# Editing a nanobody against a Reichenbachiella ABC transporter ATPase

The target, an ABC transporter ATPase from Reichenbachiella (possibly a single domain): MIVPFDQMPESARVWIYQANKSFEPQDLRLIQEEATQFLTGWAAHGAPLKSAFKVLHDKFLILSVDESLNQASGCSIDASVGLVRNLAQKLNVDFFDRTQVCFILQDEIFESPISELKTHIENGKIKKDTLTFNHLVPTIQELNASWIVPAQDSWIKRYF

The starting nanobody, numbered sequentially like the target: QVQLQESGGGLVQPGGSLRLSCAASGFTLRSYLTYWVRQAPGEGREWVSVIRPGGPGTYYADSVKGRFTIARDNVKNTLYLLMDSLKSDDTAVYYCAALNIYATSSSGLSHWGQGTQVTVSS

Co-folded model of the target and the binder:
Amino acid sequence: MIVPFDQMPESARVWIYQANKSFEPQDLRLIQEEATQFLTGWAAHGAPLKSAFKVLHDKFLILSVDESLNQASGCSIDASVGLVRNLAQKLNVDFFDRTQVCFILQDEIFESPISELKTHIENGKIKKDTLTFNHLVPTIQELNASWIVPAQDSWIKRYF
Amino acid sequence: QVQLQESGGGLVQPGGSLRLSCAASGFTLRSYLTYWVRQAPGEGREWVSVIRPGGPGTYYADSVKGRFTIARDNVKNTLYLLMDSLKSDDTAVYYCAALNIYATSSSGLSHWGQGTQVTVSS
């Protein structure tokens, strides 16, 4: 059972998938179609899962489930990863490349491989107070509060 | 229409104090990651302080930690920067900004004020 994202409670569980390119309008239309179809039928334990999705910053796909009435199962979570894999193939993007890090620079998304972080820090492009993303936030509450944090308050601090 | 309007800048002696205000209209600051940046003459923009949406989480640049305090008044929809123990190095134009974590585009993520000048002179 899909609902608008703004109807999800702050306790709702989230997953954040970072694409390795910025989405174009045709990409956004395909994501809308495929995610809507999947979440409309998404179920666990013989009952619908209350769910939503959102695309943010032309870069991040967010899935959410409200487990207050029906908890996701391992199989239902695997099915949602299957949606993301299907989108990856159709869009020709990678949602699972964990070597790419996003920052906000000059009011825009900047993506860098981990292998280049030291260089960007040495040349001053990335600083301790540069905003970055914590994609491991587990709920909408933490998405609102701590998804976007200064680099010095993230795992990236080790490179300073 | 969306606006951020800074005020409270001015000339102050070293060791002095100043309070900057940033009034928001057309949107609710509580829902945004709100922050102060500054730009000294001939320098790039430097982040000064950040307050997270929805909660009390605050962050400070090392250069101002212990001297500056960021606060948000959700009733007045206003962001503040309380600056104590000011030094000549704090001389800059100070800007407030509000970043929409739910922005859909990859650029233009923040609303910006026009800035207020702070001058610390001996």

Every structure and binding outcome here is computed rather than measured.

1. A103I+S107P+G108L edits the binder's CDR3 loop. A103 and G108 make backbone hydrogen bonds to target H57 and D107, respectively, while S107 rests against target E108. Predicted affinity falls far below that of the starting design, our baseline. The variant has no reliable pose, perhaps because adding proline and removing glycine restricts the loop's shape.

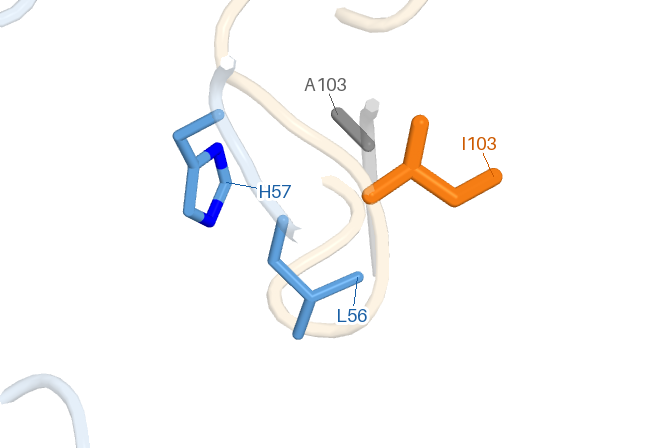
A103I overlaid on the baseline pose near target L56 and H57, with the old side chain gray, the new one orange and the target blue. Throughout, dashed lines are the polar contacts of just the one model drawn; a bond that most other predictions lack is treated as absent in the text.

2. S106M+L109K replaces a serine that pairs backbones with target I109 and a leucine lying against target I104 and D107. With these edits, predicted binding weakens sharply. No dependable pose emerges to show which edit does the damage.

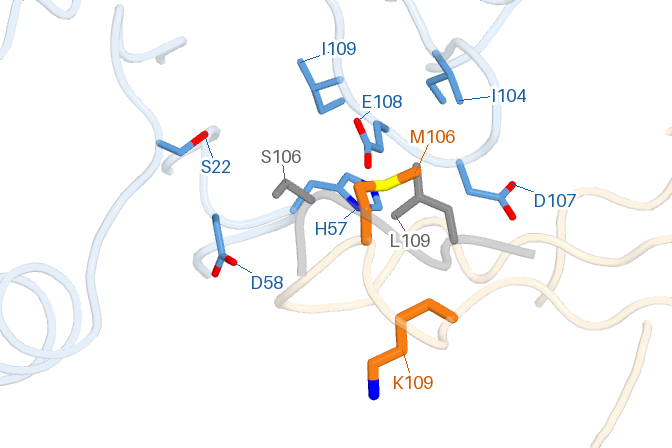
S106M+L109K near target I104, D107 and I109.

3. P53S+A103L+S106W changes a CDR2 proline touching target N144 and the backbone partners of target H57 and I109. The combination is predicted to yield a much looser binder. Its placement is uncertain, though bulkier side chains might obstruct the close approach that backbone pairing needs.

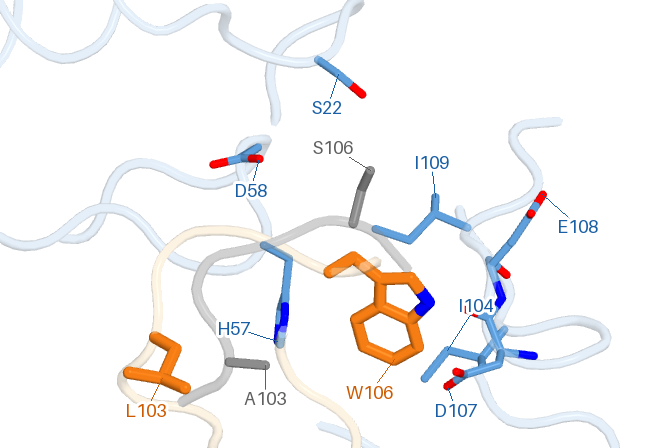
A103L+S106W near target H57, D58 and I109.

4. L99W enlarges a CDR3 residue in contact with target I104. The call: predicted binding is far down. No convincing complex forms, and with only one edit the cause lies at this position. Tryptophan is probably too large for the space leucine occupies.

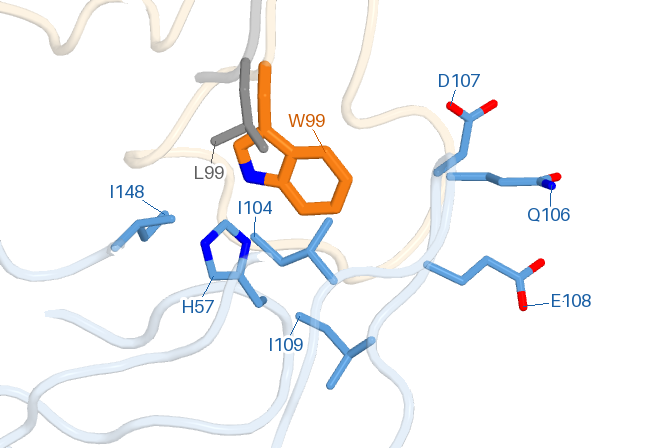
L99W near target H57, I104 and I148.

5. G108K+L109F alters two residues whose backbones bond to target D107, with L109 also touching target I104. Status: predicted affinity is diminished versus the baseline. The pose is unresolved, so crowding by the larger side chains is only a guess.

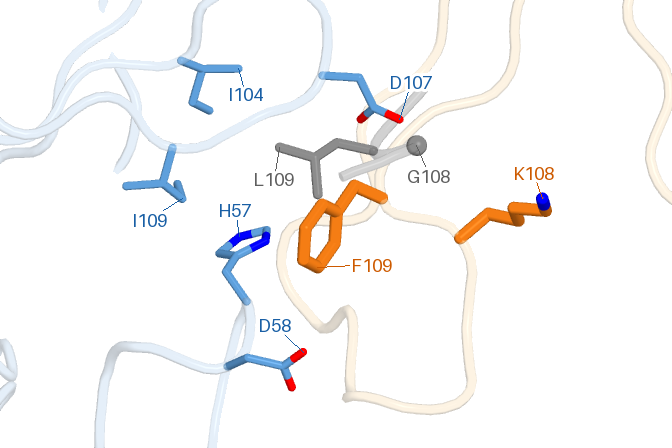
G108K+L109F near target I104, D107 and I109.

6. I101L+T104A reshapes the isoleucine lying against target N144 and I148 and trims the threonine whose backbone pairs with target H57 and D58. With this pair, modelled binding weakens greatly. There are no trustworthy contacts to read, but both edits remove beta branching, which may help hold this stretch extended.

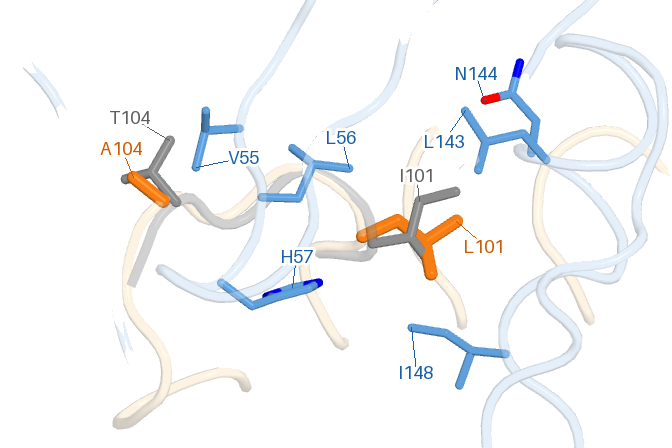
I101L+T104A near target H57, N144 and I148.

7. Y102R+S105A replaces a tyrosine nestled among target F5, K54, L56, L143 and N144, plus a serine that only grazes target H57 and D58. Applied to the baseline, it yields a far looser binder in the prediction. No clear pose survives, plausibly because charged arginine suits that largely hydrophobic patch poorly.

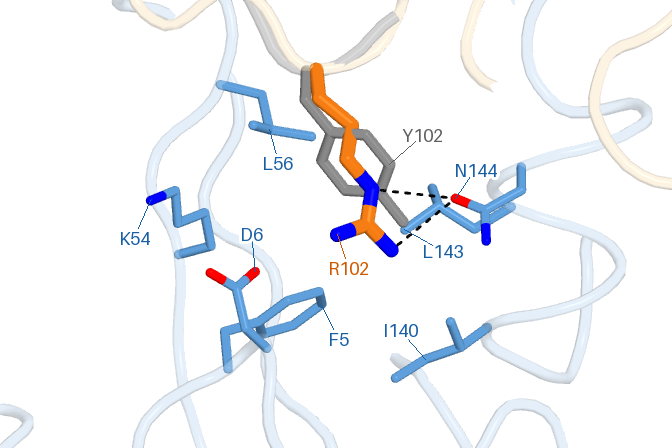
Y102R near target F5, K54, L56 and L143.

8. N100L+I101F changes an asparagine that brushes target H57 and the isoleucine beside target N144 and I148. The call: computed binding is steeply down. The variant cannot be placed reliably. The ring may not fit, or the asparagine may support the loop's shape.

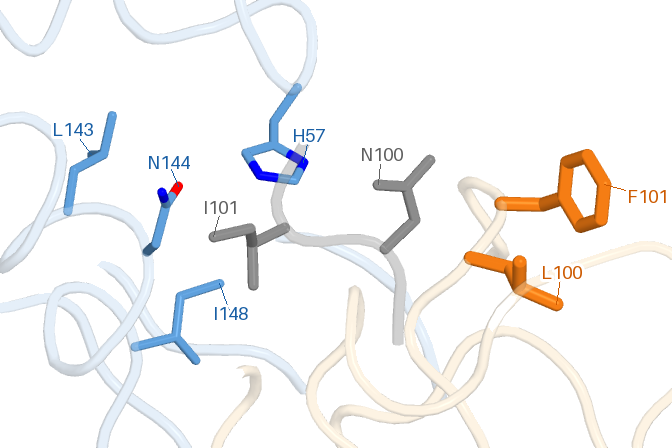
N100L+I101F overlaid on the baseline pose near target H57, N144 and I148.

9. T104E+S106Y+G108S edits residues whose backbones pair with target H57, D58, I109 and D107. Predicted affinity is greatly diminished, so the starting design remains the baseline. The pose is again uncertain. Every enlargement of binder S106 accompanies a large loss, suggesting limited room, although none is tested alone.

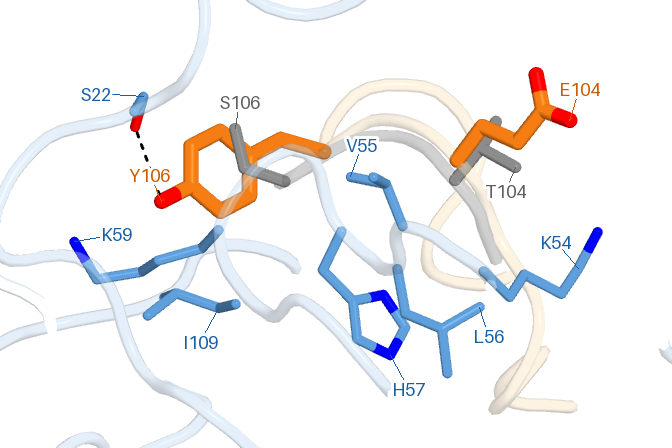
T104E+S106Y near target K54, H57 and I109.

10. T104E+S107K puts charges on the backbone partner of target H57 and D58 and on the residue beside target E108. With these edits, predicted binding improves, and both enter the baseline. Binder E104 keeps the backbone bonds and adds a salt bridge to target K54, while binder K107 still lies against target E108. Complementary charges probably outweigh the contacts that binder W47 and R52 lose. Since T104E also appears in variant 9, the loss there likely involves its companions.

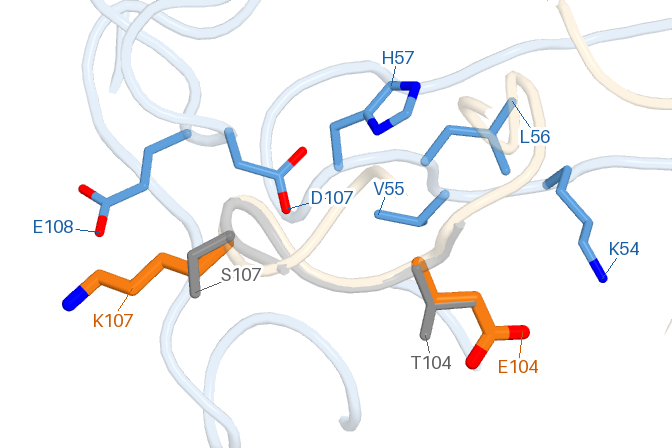
T104E+S107K near target K54, H57 and E108.

11. L33F+P53V edits CDR1 where it touches target I148 and CDR2 where it touches target N144. The pair yields a binder predicted to be about equivalent to the baseline, and is not kept. Binder F33 now reaches target L131 as well, and V53 keeps the proline's contact. These positions seem to tolerate other hydrophobic shapes without clear benefit.

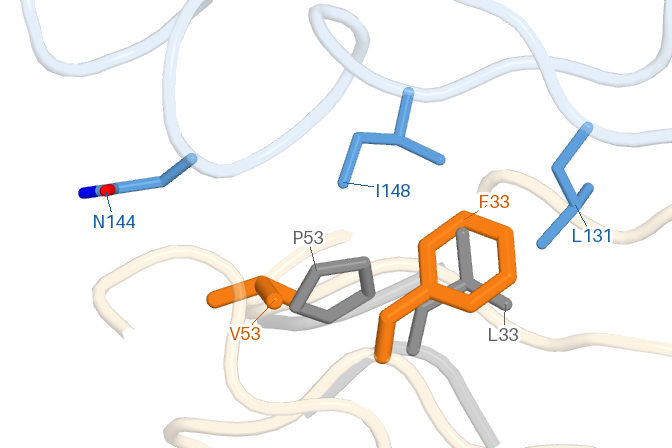
L33F+P53V near target L131, N144 and I148.

12. G54R adds a side chain at a CDR2 position with no consistent target contact. The call: predicted binding is up, and the edit joins the baseline. The arginine forms a salt bridge with target E10 and leans on target N144. This lone edit earns the credit, most likely for reaching an acid that glycine cannot.

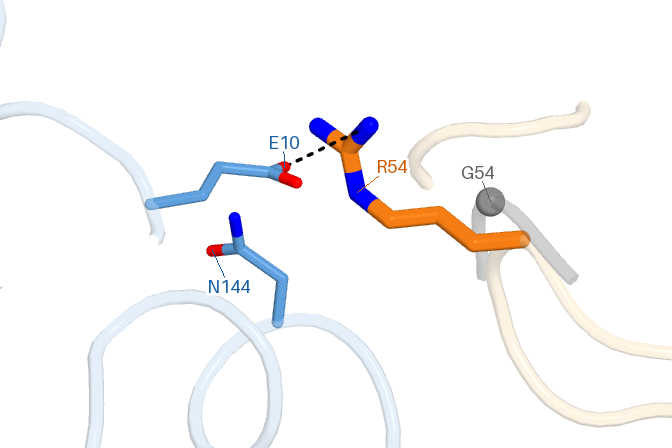
G54R near target E10 and N144.

13. S105R lengthens the CDR3 serine that skims target H57 and D58. Status: predicted affinity is roughly retained, and the baseline stays. The arginine makes a salt bridge to target D58, which also gains a hydrogen bond from the backbone of binder S106. The cost of ordering arginine and stripping away its water may cancel those gains.

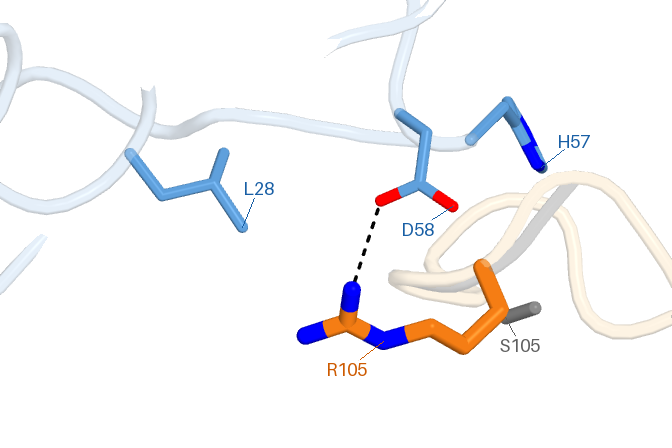
S105R near target L28, H57 and D58.

14. S105R+L109R repeats that edit and replaces the leucine resting on target I104, D107 and E108. With both arginines, predicted binding weakens. They form salt bridges to target D58 and D107, respectively, but the contact with target I104 goes, as do backbone bonds from binder A103 and S106. Because S105R alone is neutral, L109R looks costly in this setting, perhaps by shifting the loop.

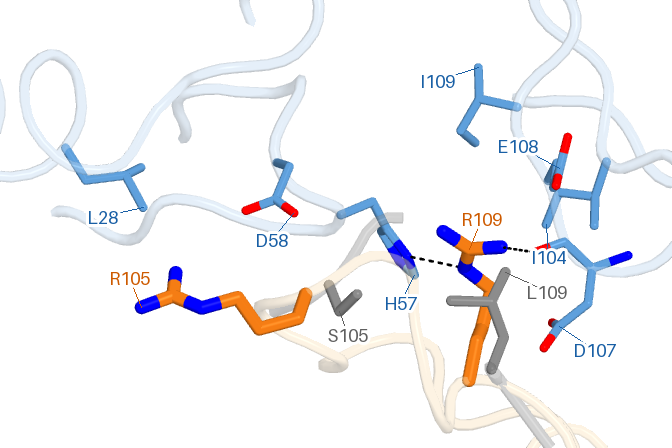
S105R+L109R near target H57, D58, I104 and D107.

15. S110V replaces a CDR3 serine that hydrogen bonds to target D107 through both backbone and side chain. Applied to the baseline, it is predicted to yield a looser binder. Valine touches that aspartate but makes neither bond. Contacts shift elsewhere too, but the simplest reading is that the acid prefers a hydroxyl neighbor.

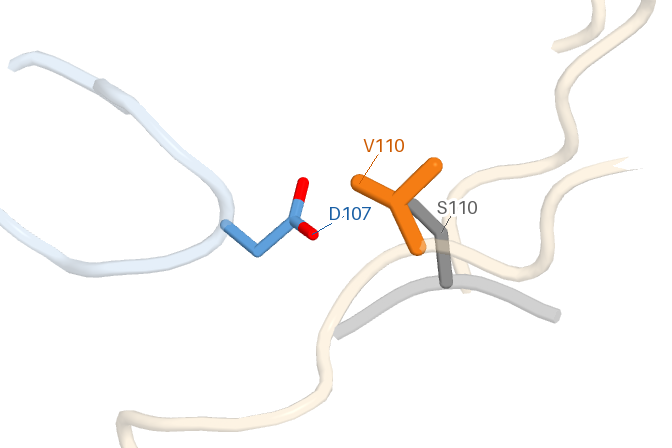
S110V beside target D107.

16. I101V+Y102L+L109R shrinks the isoleucine by target N144 and I148 and the tyrosine by target F5, L56 and L143, and replaces the leucine on target I104. The call: predicted binding is up, and all three edits carry forward. Binder V101 meets target W147 and I148, while binder L102 keeps target L56 and L143. Binder R109 hydrogen bonds to target H57 and the D107 backbone and lies against target I109. Given variant 14, the smaller residues or the absence of S105R may let the loop accommodate this arginine, but no single edit can claim the gain.

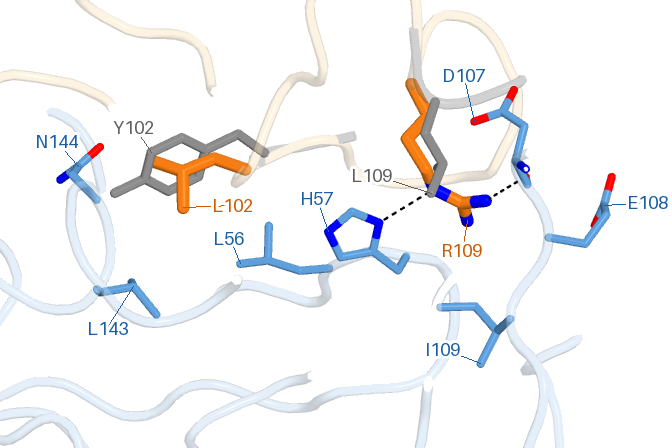
Y102L+L109R near target L56, H57, D107 and L143.

17. R54E+Y59F reverses the charge facing target E10 and removes the hydroxyl from a CDR2 tyrosine touching target P150 and Q152. Status: predicted affinity is diminished, and the baseline stays. Binder E54 has no lasting contact, and F59 moves against target D153. The lost salt bridge is the likely cause, consistent with variant 12, though Y59F may contribute.

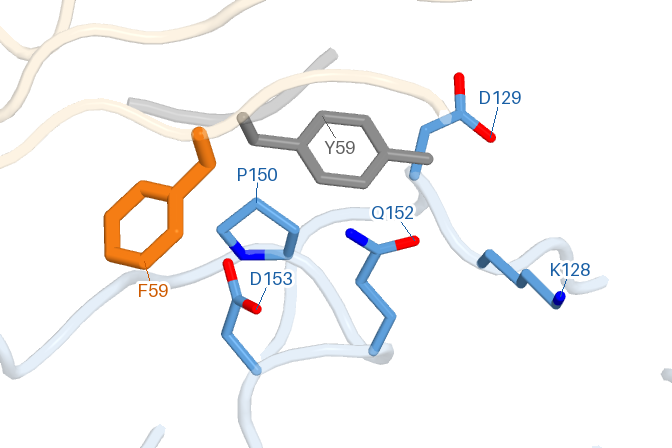
Y59F near target P150, Q152 and D153.

The best design is variant 16, which carries G54R+I101V+Y102L+T104E+S107K+L109R and is predicted to bind far better than the start.

Its sequence: QVQLQESGGGLVQPGGSLRLSCAASGFTLRSYLTYWVRQAPGEGREWVSVIRPRGPGTYYADSVKGRFTIARDNVKNTLYLLMDSLKSDDTAVYYCAALNVLAESSKGRSHWGQGTQVTVSS

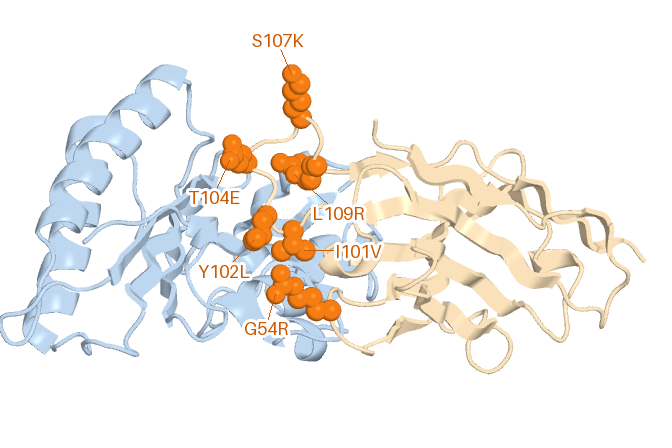
The final complex, with the target pale blue, the binder pale orange and side chains that differ from the start as orange spheres.

The predictions favor a binder whose CDR3 backbone, at positions 103 and 104, pairs with target H57 and D58. Around it, they favor modest hydrophobic side chains: leucine at 99 against target I104, valine at 101 against target W147 and I148, and leucine at 102 against target L56 and L143, where tyrosine also fits.

They also favor well-placed polar groups. Single edits support arginine at binder 54 facing target E10 and serine at binder 110 facing target D107. Glutamate at binder 104, facing target K54, is favored together with lysine at 107, while arginine at binder 109 depends on the rest of the loop.

The predictions argue against tryptophan at binder 99 and valine at 110. With less certainty, because the edits come in groups, they also discourage bulk at 103 and 106, replacing glycine at 108, leucine or phenylalanine at 101, arginine at 102 and an acid at 54. An added salt bridge does not guarantee better predicted binding, as S105R shows.